A tryptophan, set on a helix close to a tyrosine, was the landmark of this site on the FAD assembly factor SdhE from Candidatus Deianiraea vastatrix. The binder was an antibody Fv. Every structure and binding effect described here came from a prediction model, so each is a plausible estimate and none a measurement.

Target sequence: MDDKVKKLIYQSSHRGCKETDFLLTNFAQENCINMSERELKVYEEFLSENDWDIYNWIVTNSNYEERYSFIIRGIYNNINVQKL

Starting design: VH: DVQLQESGPSLVKPSQTLSLTCSVTGDSMRPLFLSWIRKFPGNRLEYMGFVFIQDQGDYNPSLKSRISITRDTSKNQYYLDLNSVTTEDTATYYCANMMLLYWGQGTLVTVSA VL: DIVLTQSPATLSVTPGNSVSLSCRASQSVGNNLHWYQQKSHESPRLLIKYASTLESGIPSRFSGSGSGTDFTLSINSVETEDFGMYFCQQDSGDTKTFGGGTKLEIK

Modelled complex:
């Protein structure tokens, strides 16, 4: 496994805020290995965003930069928010 | 916006289980995380833990042996169970969303013989 | 647990004057420090998130600063509606913790 991929998976589950760890861990484990180099760079930049913004983007599936769409939509669909 | 309301008994005897309900209304979207916080006499606040919408809980280590936070998948309700209570568990109990932005009004629970 | 120590415990101020409230963490929390106001018979209200970001709807006389272990909430020109309890809260350790609070009261 690429060292960059291992680093990003680790960072997705070790943010300090346990709520965001819950949101990001499975997505990162399932998807980072298949990301292109460009997508990995975008994901790394996404991980620099604060937890409150990440949470709100996921719960609303809105208000995020288009480049983050593959991340937010992936998580949104996995946690079944649509069954509200 | 989301509205949160705690309900349950106001008096619980020592050694019993304290059980509270948080009812969520207002918006069509359910919170992904529901937290419980309590405020002791003397204004000390203690974060108790949360439950995630997929039913995994995470708890304050000091309470981990006695606490359970759950939800009913068919209702928009969340539950706190705190086992083996003592008079030191007397507090006002709040439910809240992530970032503790929206809080319920709180419910005072007295633990007394 | 990360201990948050707030000082002073009580701060008496005449409306119109400015004040600063201190919160110190037992270990670094980065910017994962938030400030709440709680008035009598009310639930806590988020004022400042991430050390310095003003929550929507909060008056601009409130501001926050600091990082790591030392944090300050400032209120410029205190108004009568500002009296009450102020708590800091961290979100970096094994569990969220709160400071013991500062009571802001009229002098």
């Amino acid at each position: 496994m690429d060292d960059k991929v291992k680093k990003l998976i680790y960072q997705s589950s070790h943010r300090g805020c346990k709520e965001t760890d819950f949101l990001l861990t499975n997505f990162a484990q399932e998807n980072c290995i298949n990301m292109s180099e460009r997508e990995l760079k975008v994901y790394e930049e996404f991980l620099s965003e604060n937890d409150w913004d990440i949470y709100n983007w996921i719960v609303t599936n809105s208000n995020y930069e288009e480049r983050y769409s593959f991340i937010i939509r992936g998580i949104y669909n996995n946690i079944n928010v649509q069954k509200l | 916006d989301v509205q949160l309301q705690e309900s349950g008994p106001s008096l619980v005897k020592p050694s019993q289980t304290l059980s509270l309900t948080c009812s969520v209304t207002g918006d069509s979207m359910r919170p992904l995380f529901l937290s419980w916080i309590r405020k002791f006499p003397g204004n000390r606040l203690e974060y108790m833990g949360f439950v995630f919408i997929q039913d995994q809980g995470d708890y304050n280590p000091s309470l981990k042996s006695r606490i359970s936070i759950t939800r009913d998948t068919s209702k928009n309700q969340y539950y706190l169970d705190l086992n083996s209570v003592t008079t030191e568990d007397t507090a006002t109990y709040y439910c809240a969303n992530m970032m503790l932005l929206y809080w319920g009004q709180g419910t005072l629970v007295t633990v007394s013989a | 647990d990360i201990v948050l120590t707030q000082s002073p415990a009580t701060l008496s101020v005449t409306p119109g004057n400015s004040v600063s409230l201190s919160c110190r963490a037992s270990q670094s929390v980065g910017n994962n420090l938030h400030w709440y106001q709680q008035k009598s018979h009310e639930s806590p209200r988020l004022l400042i998130k991430y050390a310095s970001t003003l929550e929507s709807g909060i008056p601009s006389r409130f501001s926050g600063s600091g990082s790591g272990t030392d944090f300050t909430l400032s209120i410029n020109s205190v108004e009568t509606e500002d009296f009450g309890m102020y708590f800091c809260q961290q979100d970096s350790g094994d569990t969220k913790t709160f400071g013991g609070g500062t009571k802001l009261e009229i002098k």

The prefixes H: and L: mark the antibody's heavy and light chains, each numbered sequentially, and unprefixed residues belong to the target. Each mutant was built from the incumbent, the best design so far, and compared with it.

## H:L32I and H:L100E

H:Leu32 in CDR-H1 lay against Tyr55, Val59, Ile79 and Val81, with a backbone hydrogen bond to Tyr55. H:Leu100 in CDR-H3 had no steady contact. The mutant was superior by the score and became the incumbent. H:Ile32 kept only Val59 and Ile79, while H:Glu100 packed against Tyr55 and hydrogen-bonded to it. A carboxylate suits a tyrosine hydroxyl, which may explain the gain, though neither mutation was tested alone.

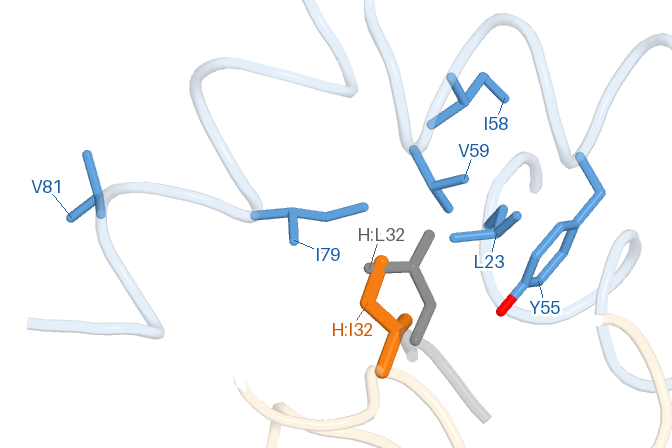
H:L32I near Tyr55, Val59, Ile79 and Val81, with the old side chain gray, the new one orange and target residues blue. Each close-up shows one of several predicted models, with close polar atoms joined by dashes; the discussion ignores those that don't recur across predictions.

## H:F33Y and L:D91W

H:Phe33 in CDR-H1 touched Glu19, Phe22, Leu23 and Tyr55, while L:Asp91 in CDR-L3 rested on Cys17, near the like charge of Glu19. The pair was predicted to impair binding severely. No reliable pose emerged, so crowding by the larger side chains is only a guess.

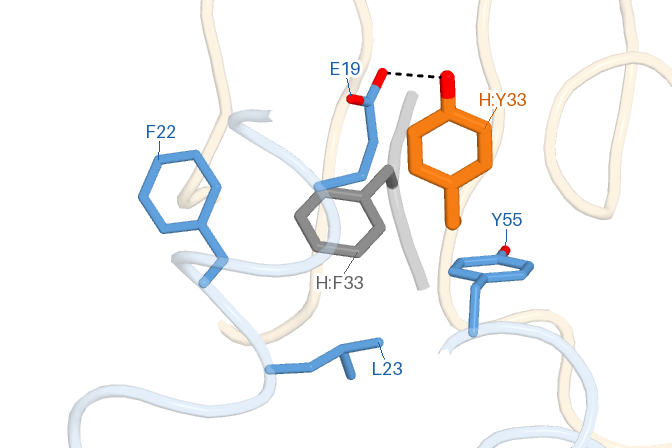
H:F33Y with Glu19, Phe22, Leu23 and Tyr55.

## H:Q54T and H:M99L

H:Gln54 in CDR-H2 hydrogen-bonded to Asn78 and touched Gln82. H:Met99 in CDR-H3 reached Cys17, Glu19, Trp52 and Tyr55. This mutant was far inferior by the score. Threonine lost the hydrogen bond and leucine lost Cys17, suggesting that shorter, branched side chains lacked the necessary reach.

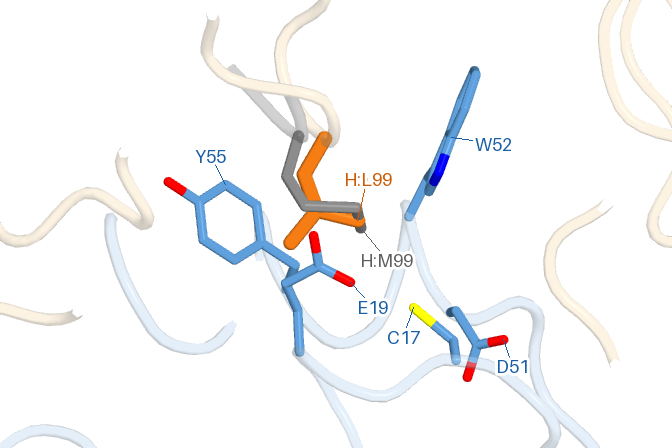
H:M99L with Cys17, Glu19, Trp52 and Tyr55.

## H:I53V and L:Y50N

H:Ile53 in CDR-H2 touched Lys83. L:Tyr50 in CDR-L2 lay on Asn50 and Trp52 and hydrogen-bonded to Asp51. Predicted binding was essentially unchanged, and the incumbent stayed. Valine shifted to Gln82, and asparagine merely grazed Asn50 and Trp52, so the tyrosine's hydrogen bonding was perhaps dispensable.

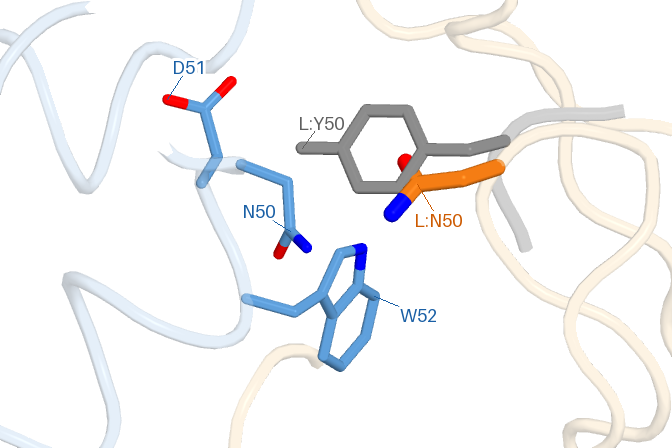
L:Y50N with Asn50, Asp51 and Trp52.

## H:R30T and H:G57T

H:Arg30 in CDR-H1 hydrogen-bonded to the backbone of Lys83, and H:Gly57 in CDR-H2 brushed Phe22. These mutations were predicted to improve binding and were carried forward. The threonines only skimmed those same residues, although H:Ile53 now packed against Ile79 and H:Met29 left Lys83. The direct contacts explained little; the loops may have settled more favorably.

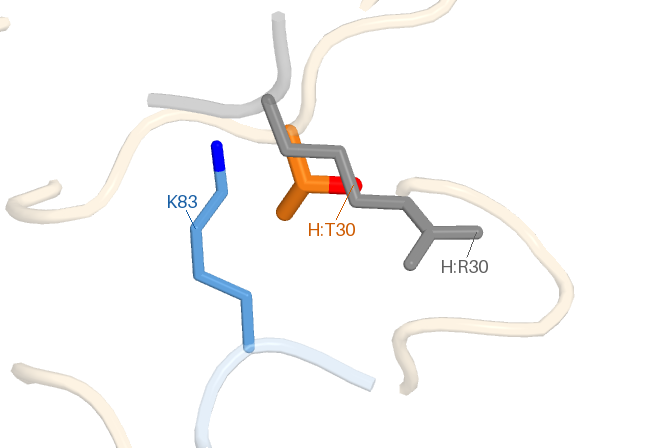
H:R30T beside Lys83.

## H:E100F and H:L101F

H:Glu100 held its hydrogen bond to Tyr55, while neighboring H:Leu101 scarcely reached Trp52. By the score, the mutant was greatly inferior. H:Phe100 packed against Tyr55 and Val59 but could not hydrogen-bond, and H:Phe101 still only grazed Trp52. Added nonpolar surface apparently did not repay the lost polar contact.

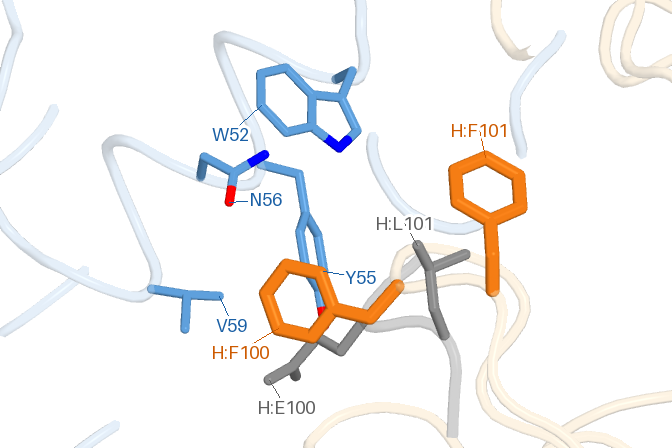
H:E100F and H:L101F with Trp52, Tyr55 and Val59.

## H:D55G and H:E100F

The replacement of H:Glu100, the partner of Tyr55, was now paired with a change at H:Asp55, a CDR-H2 residue without steady contacts. A large loss of binding was predicted. Neither new residue engaged the target steadily, and H:Ile53, H:Gln54 and H:Met99 lost contacts while H:Ile32 and H:Met98 gained some. The repeated result pointed to the glutamate's value, although glycine may also have loosened CDR-H2.

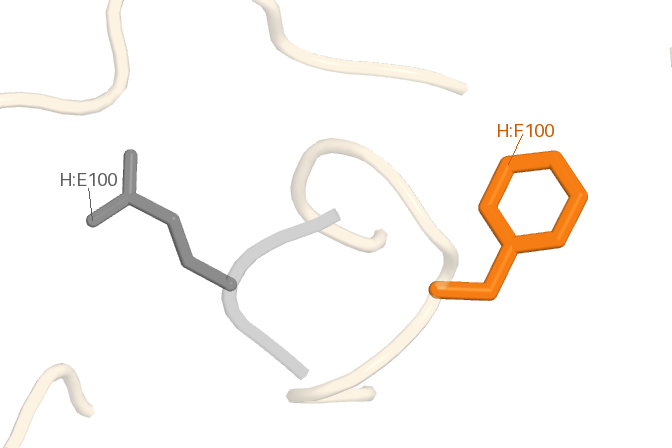
H:E100F, with the old binder laid onto the new pose and no target residue close enough to draw.

## H:F52V and L:D91T

H:Phe52 in CDR-H2 covered Phe22 and Leu23. L:Asp91 lay against Cys17, with a hydrogen bond between their backbones. The mutant proved far inferior by the score. Valine no longer reached Leu23, and threonine made only glancing contact with Gly16 and Cys17. Either loss could have been responsible.

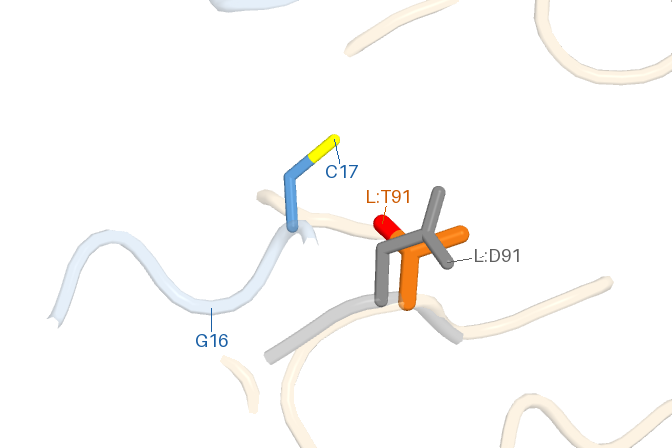
L:D91T with Gly16 and Cys17.

## H:L34W and H:D55G

Neither H:Leu34 in CDR-H1 nor H:Asp55 had a steady target contact. Replacing them was predicted to impair binding sharply. The new residues made no steady contact either, but H:Phe50 lost Lys18, Glu19 and Phe22, despite gains elsewhere. A bulky tryptophan or flexible glycine probably disturbed the binding surface indirectly.

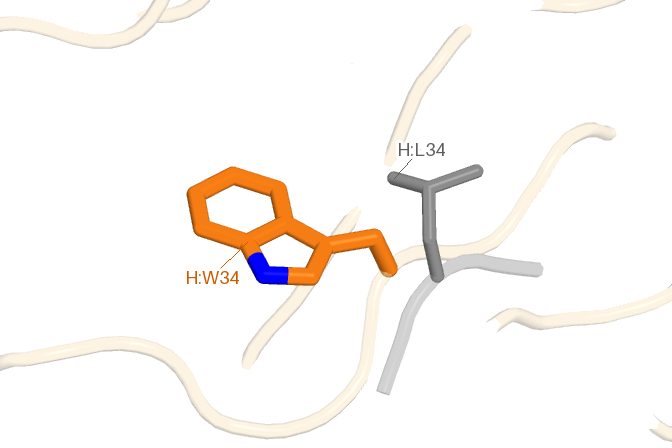
H:L34W, with no target residue near enough to draw.

## H:F33H and L:G93P

H:Phe33 spanned Glu19, Phe22, Leu23 and Tyr55, and L:Gly93 in CDR-L3 brushed Gly16. The score marked this mutant as far inferior. Proline packed against Gly16, and histidine hydrogen-bonded to Glu19 and Tyr55 but gave up Phe22 and Leu23. H:Glu100 also lost its bond to Tyr55. New polar contacts seemed a poor exchange for hydrophobic ones, though proline may also have strained its loop.

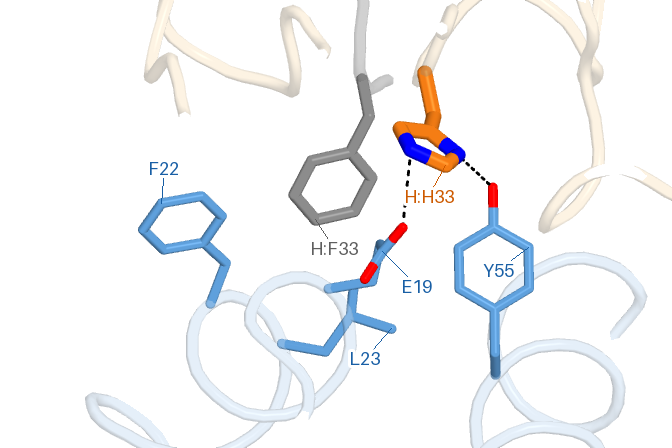
H:F33H with Glu19, Phe22, Leu23 and Tyr55.

## L:Y50L and L:S92T

L:Tyr50 by now packed only against Asn50, and L:Ser92 in CDR-L3 grazed Gly16. Binding was predicted to improve, making this mutant the incumbent. Leucine met both Asn50 and Trp52, while threonine remained marginal. L:Asp91 gained Gly16 and Lys18, including a hydrogen bond to the lysine's backbone, as H:Asp58 and L:Asp94 lost their bonds to Lys18. Nonpolar contact with the indole, a better-seated CDR-L3, or both may have helped.

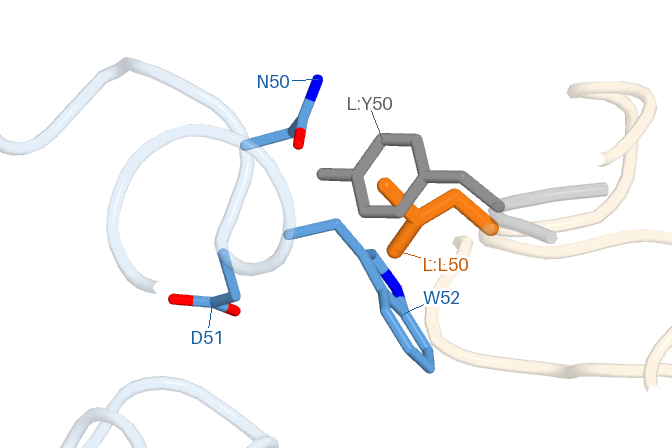
L:Y50L with Asn50, Asp51 and Trp52.

## H:S35Y and L:D91R

H:Ser35, just beyond H:Leu34, scarcely touched Glu19. L:Asp91 lay along Gly16, Cys17 and Lys18, holding the lysine by hydrogen bonds and a salt bridge, though close to Glu19. The mutant was inferior by the score. Tyrosine hydrogen-bonded to Glu19, but arginine left its predecessor's partners for Trp52, and H:Glu100 lost its bond to Tyr55. H:Asp58 regained a salt bridge to Lys18, which apparently could not compensate.

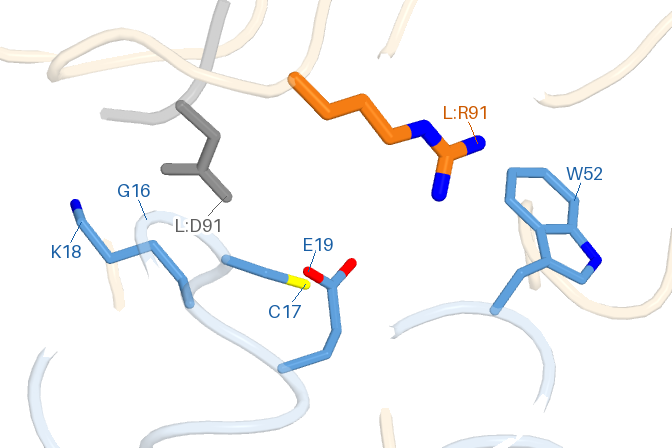
L:D91R with Gly16, Cys17, Lys18, Glu19 and Trp52.

## H:F33L and L:D94Q

H:Phe33 still bridged Glu19, Phe22, Leu23 and Tyr55, while L:Asp94 in CDR-L3 lightly touched Lys18. The mutations were predicted to impair binding greatly. Leucine retained only Glu19. The backbone of L:Gln94 bonded to Lys18, but L:Asp91 lost Gly16 and Cys17. Hydrophobicity without the broad ring was seemingly insufficient at H:33.

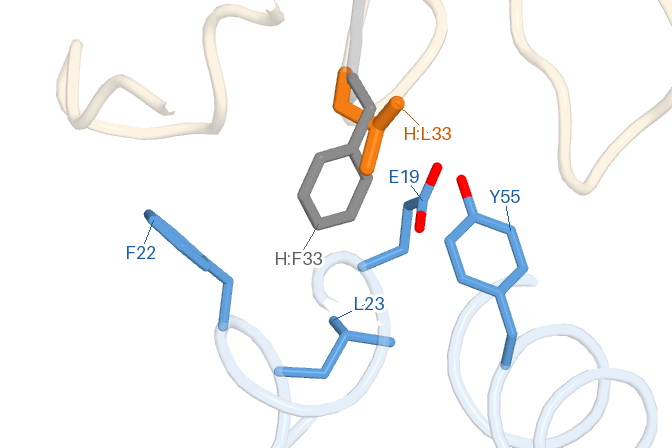
H:F33L with Glu19, Phe22, Leu23 and Tyr55.

## H:F33V and H:L101I

Here H:Phe33, with the same partners, changed together with H:Leu101 at the fringe of Trp52. The result was far inferior by the score. Isoleucine packed against Trp52, but valine reached only Glu19, and L:Asp91 again slipped from Gly16 and Cys17. The small side chain probably left the ring's space unfilled.

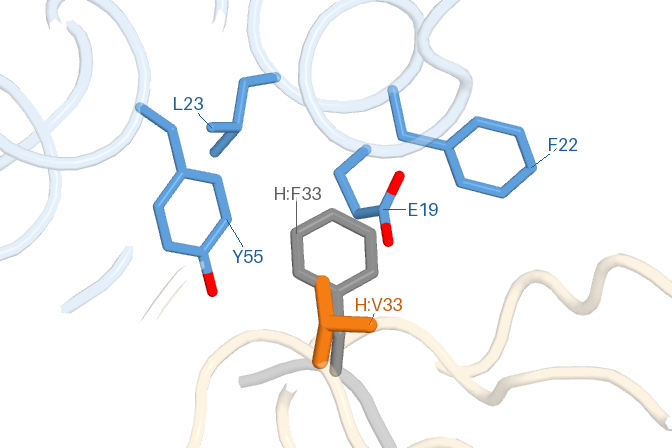
H:F33V with Glu19, Phe22, Leu23 and Tyr55.

## H:F33I and H:S35Y

This mutant replaced H:Phe33, lying between Phe22 and Tyr55, and H:Ser35, barely within reach of Glu19. Severely impaired binding was predicted. Isoleucine kept Glu19 and Tyr55 but missed Phe22 and Leu23. Tyrosine again bonded to Glu19, which apparently did not offset the lost packing.

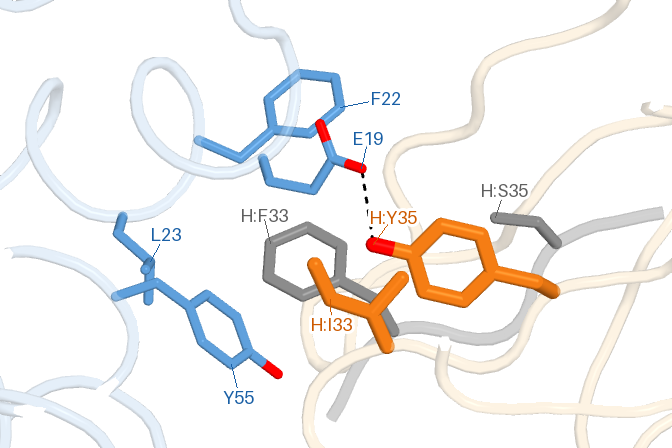
H:F33I and H:S35Y with Glu19, Phe22, Leu23 and Tyr55.

## What the site favored

The best design combined H:R30T, H:L32I, H:G57T, H:L100E, L:Y50L and L:S92T. It was far superior to the start by the score, with a confidently modelled interface.

Final design: VH: DVQLQESGPSLVKPSQTLSLTCSVTGDSMTPIFLSWIRKFPGNRLEYMGFVFIQDQTDYNPSLKSRISITRDTSKNQYYLDLNSVTTEDTATYYCANMMELYWGQGTLVTVSA VL: DIVLTQSPATLSVTPGNSVSLSCRASQSVGNNLHWYQQKSHESPRLLIKLASTLESGIPSRFSGSGSGTDFTLSINSVETEDFGMYFCQQDTGDTKTFGGGTKLEIK

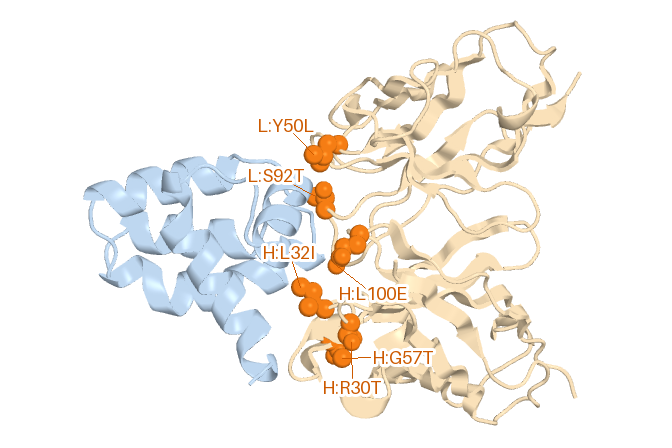
The whole final complex, with the target pale blue, the binder pale orange and side chains changed from the start as orange spheres.

The predictions favored an aromatic core, with H:Phe33, H:Phe50 and H:Phe52 together covering Glu19, Phe22 and Leu23. Tyr55 suited both packing and a hydrogen-bonding partner such as H:Glu100. Trp52 suited the long, flexible H:Met99 and the nonpolar L:Leu50, while H:Ile32 and H:Ile53 covered the greasy patch at Val59 and Ile79. Charges were paired, L:Asp91 with Lys18 and L:Lys96 with Glu19.

Because mutations came in pairs, individual blame remained uncertain. Still, the predictions argued against replacing H:Phe33 or L:Asp91, putting phenylalanine at H:100, shortening H:Phe52 or H:Met99, adding bulk at H:34 or H:35, and placing glycine at H:55. Above all, they favored keeping the hydrophobic cover of Phe22 and Leu23 over trading it for extra hydrogen bonds.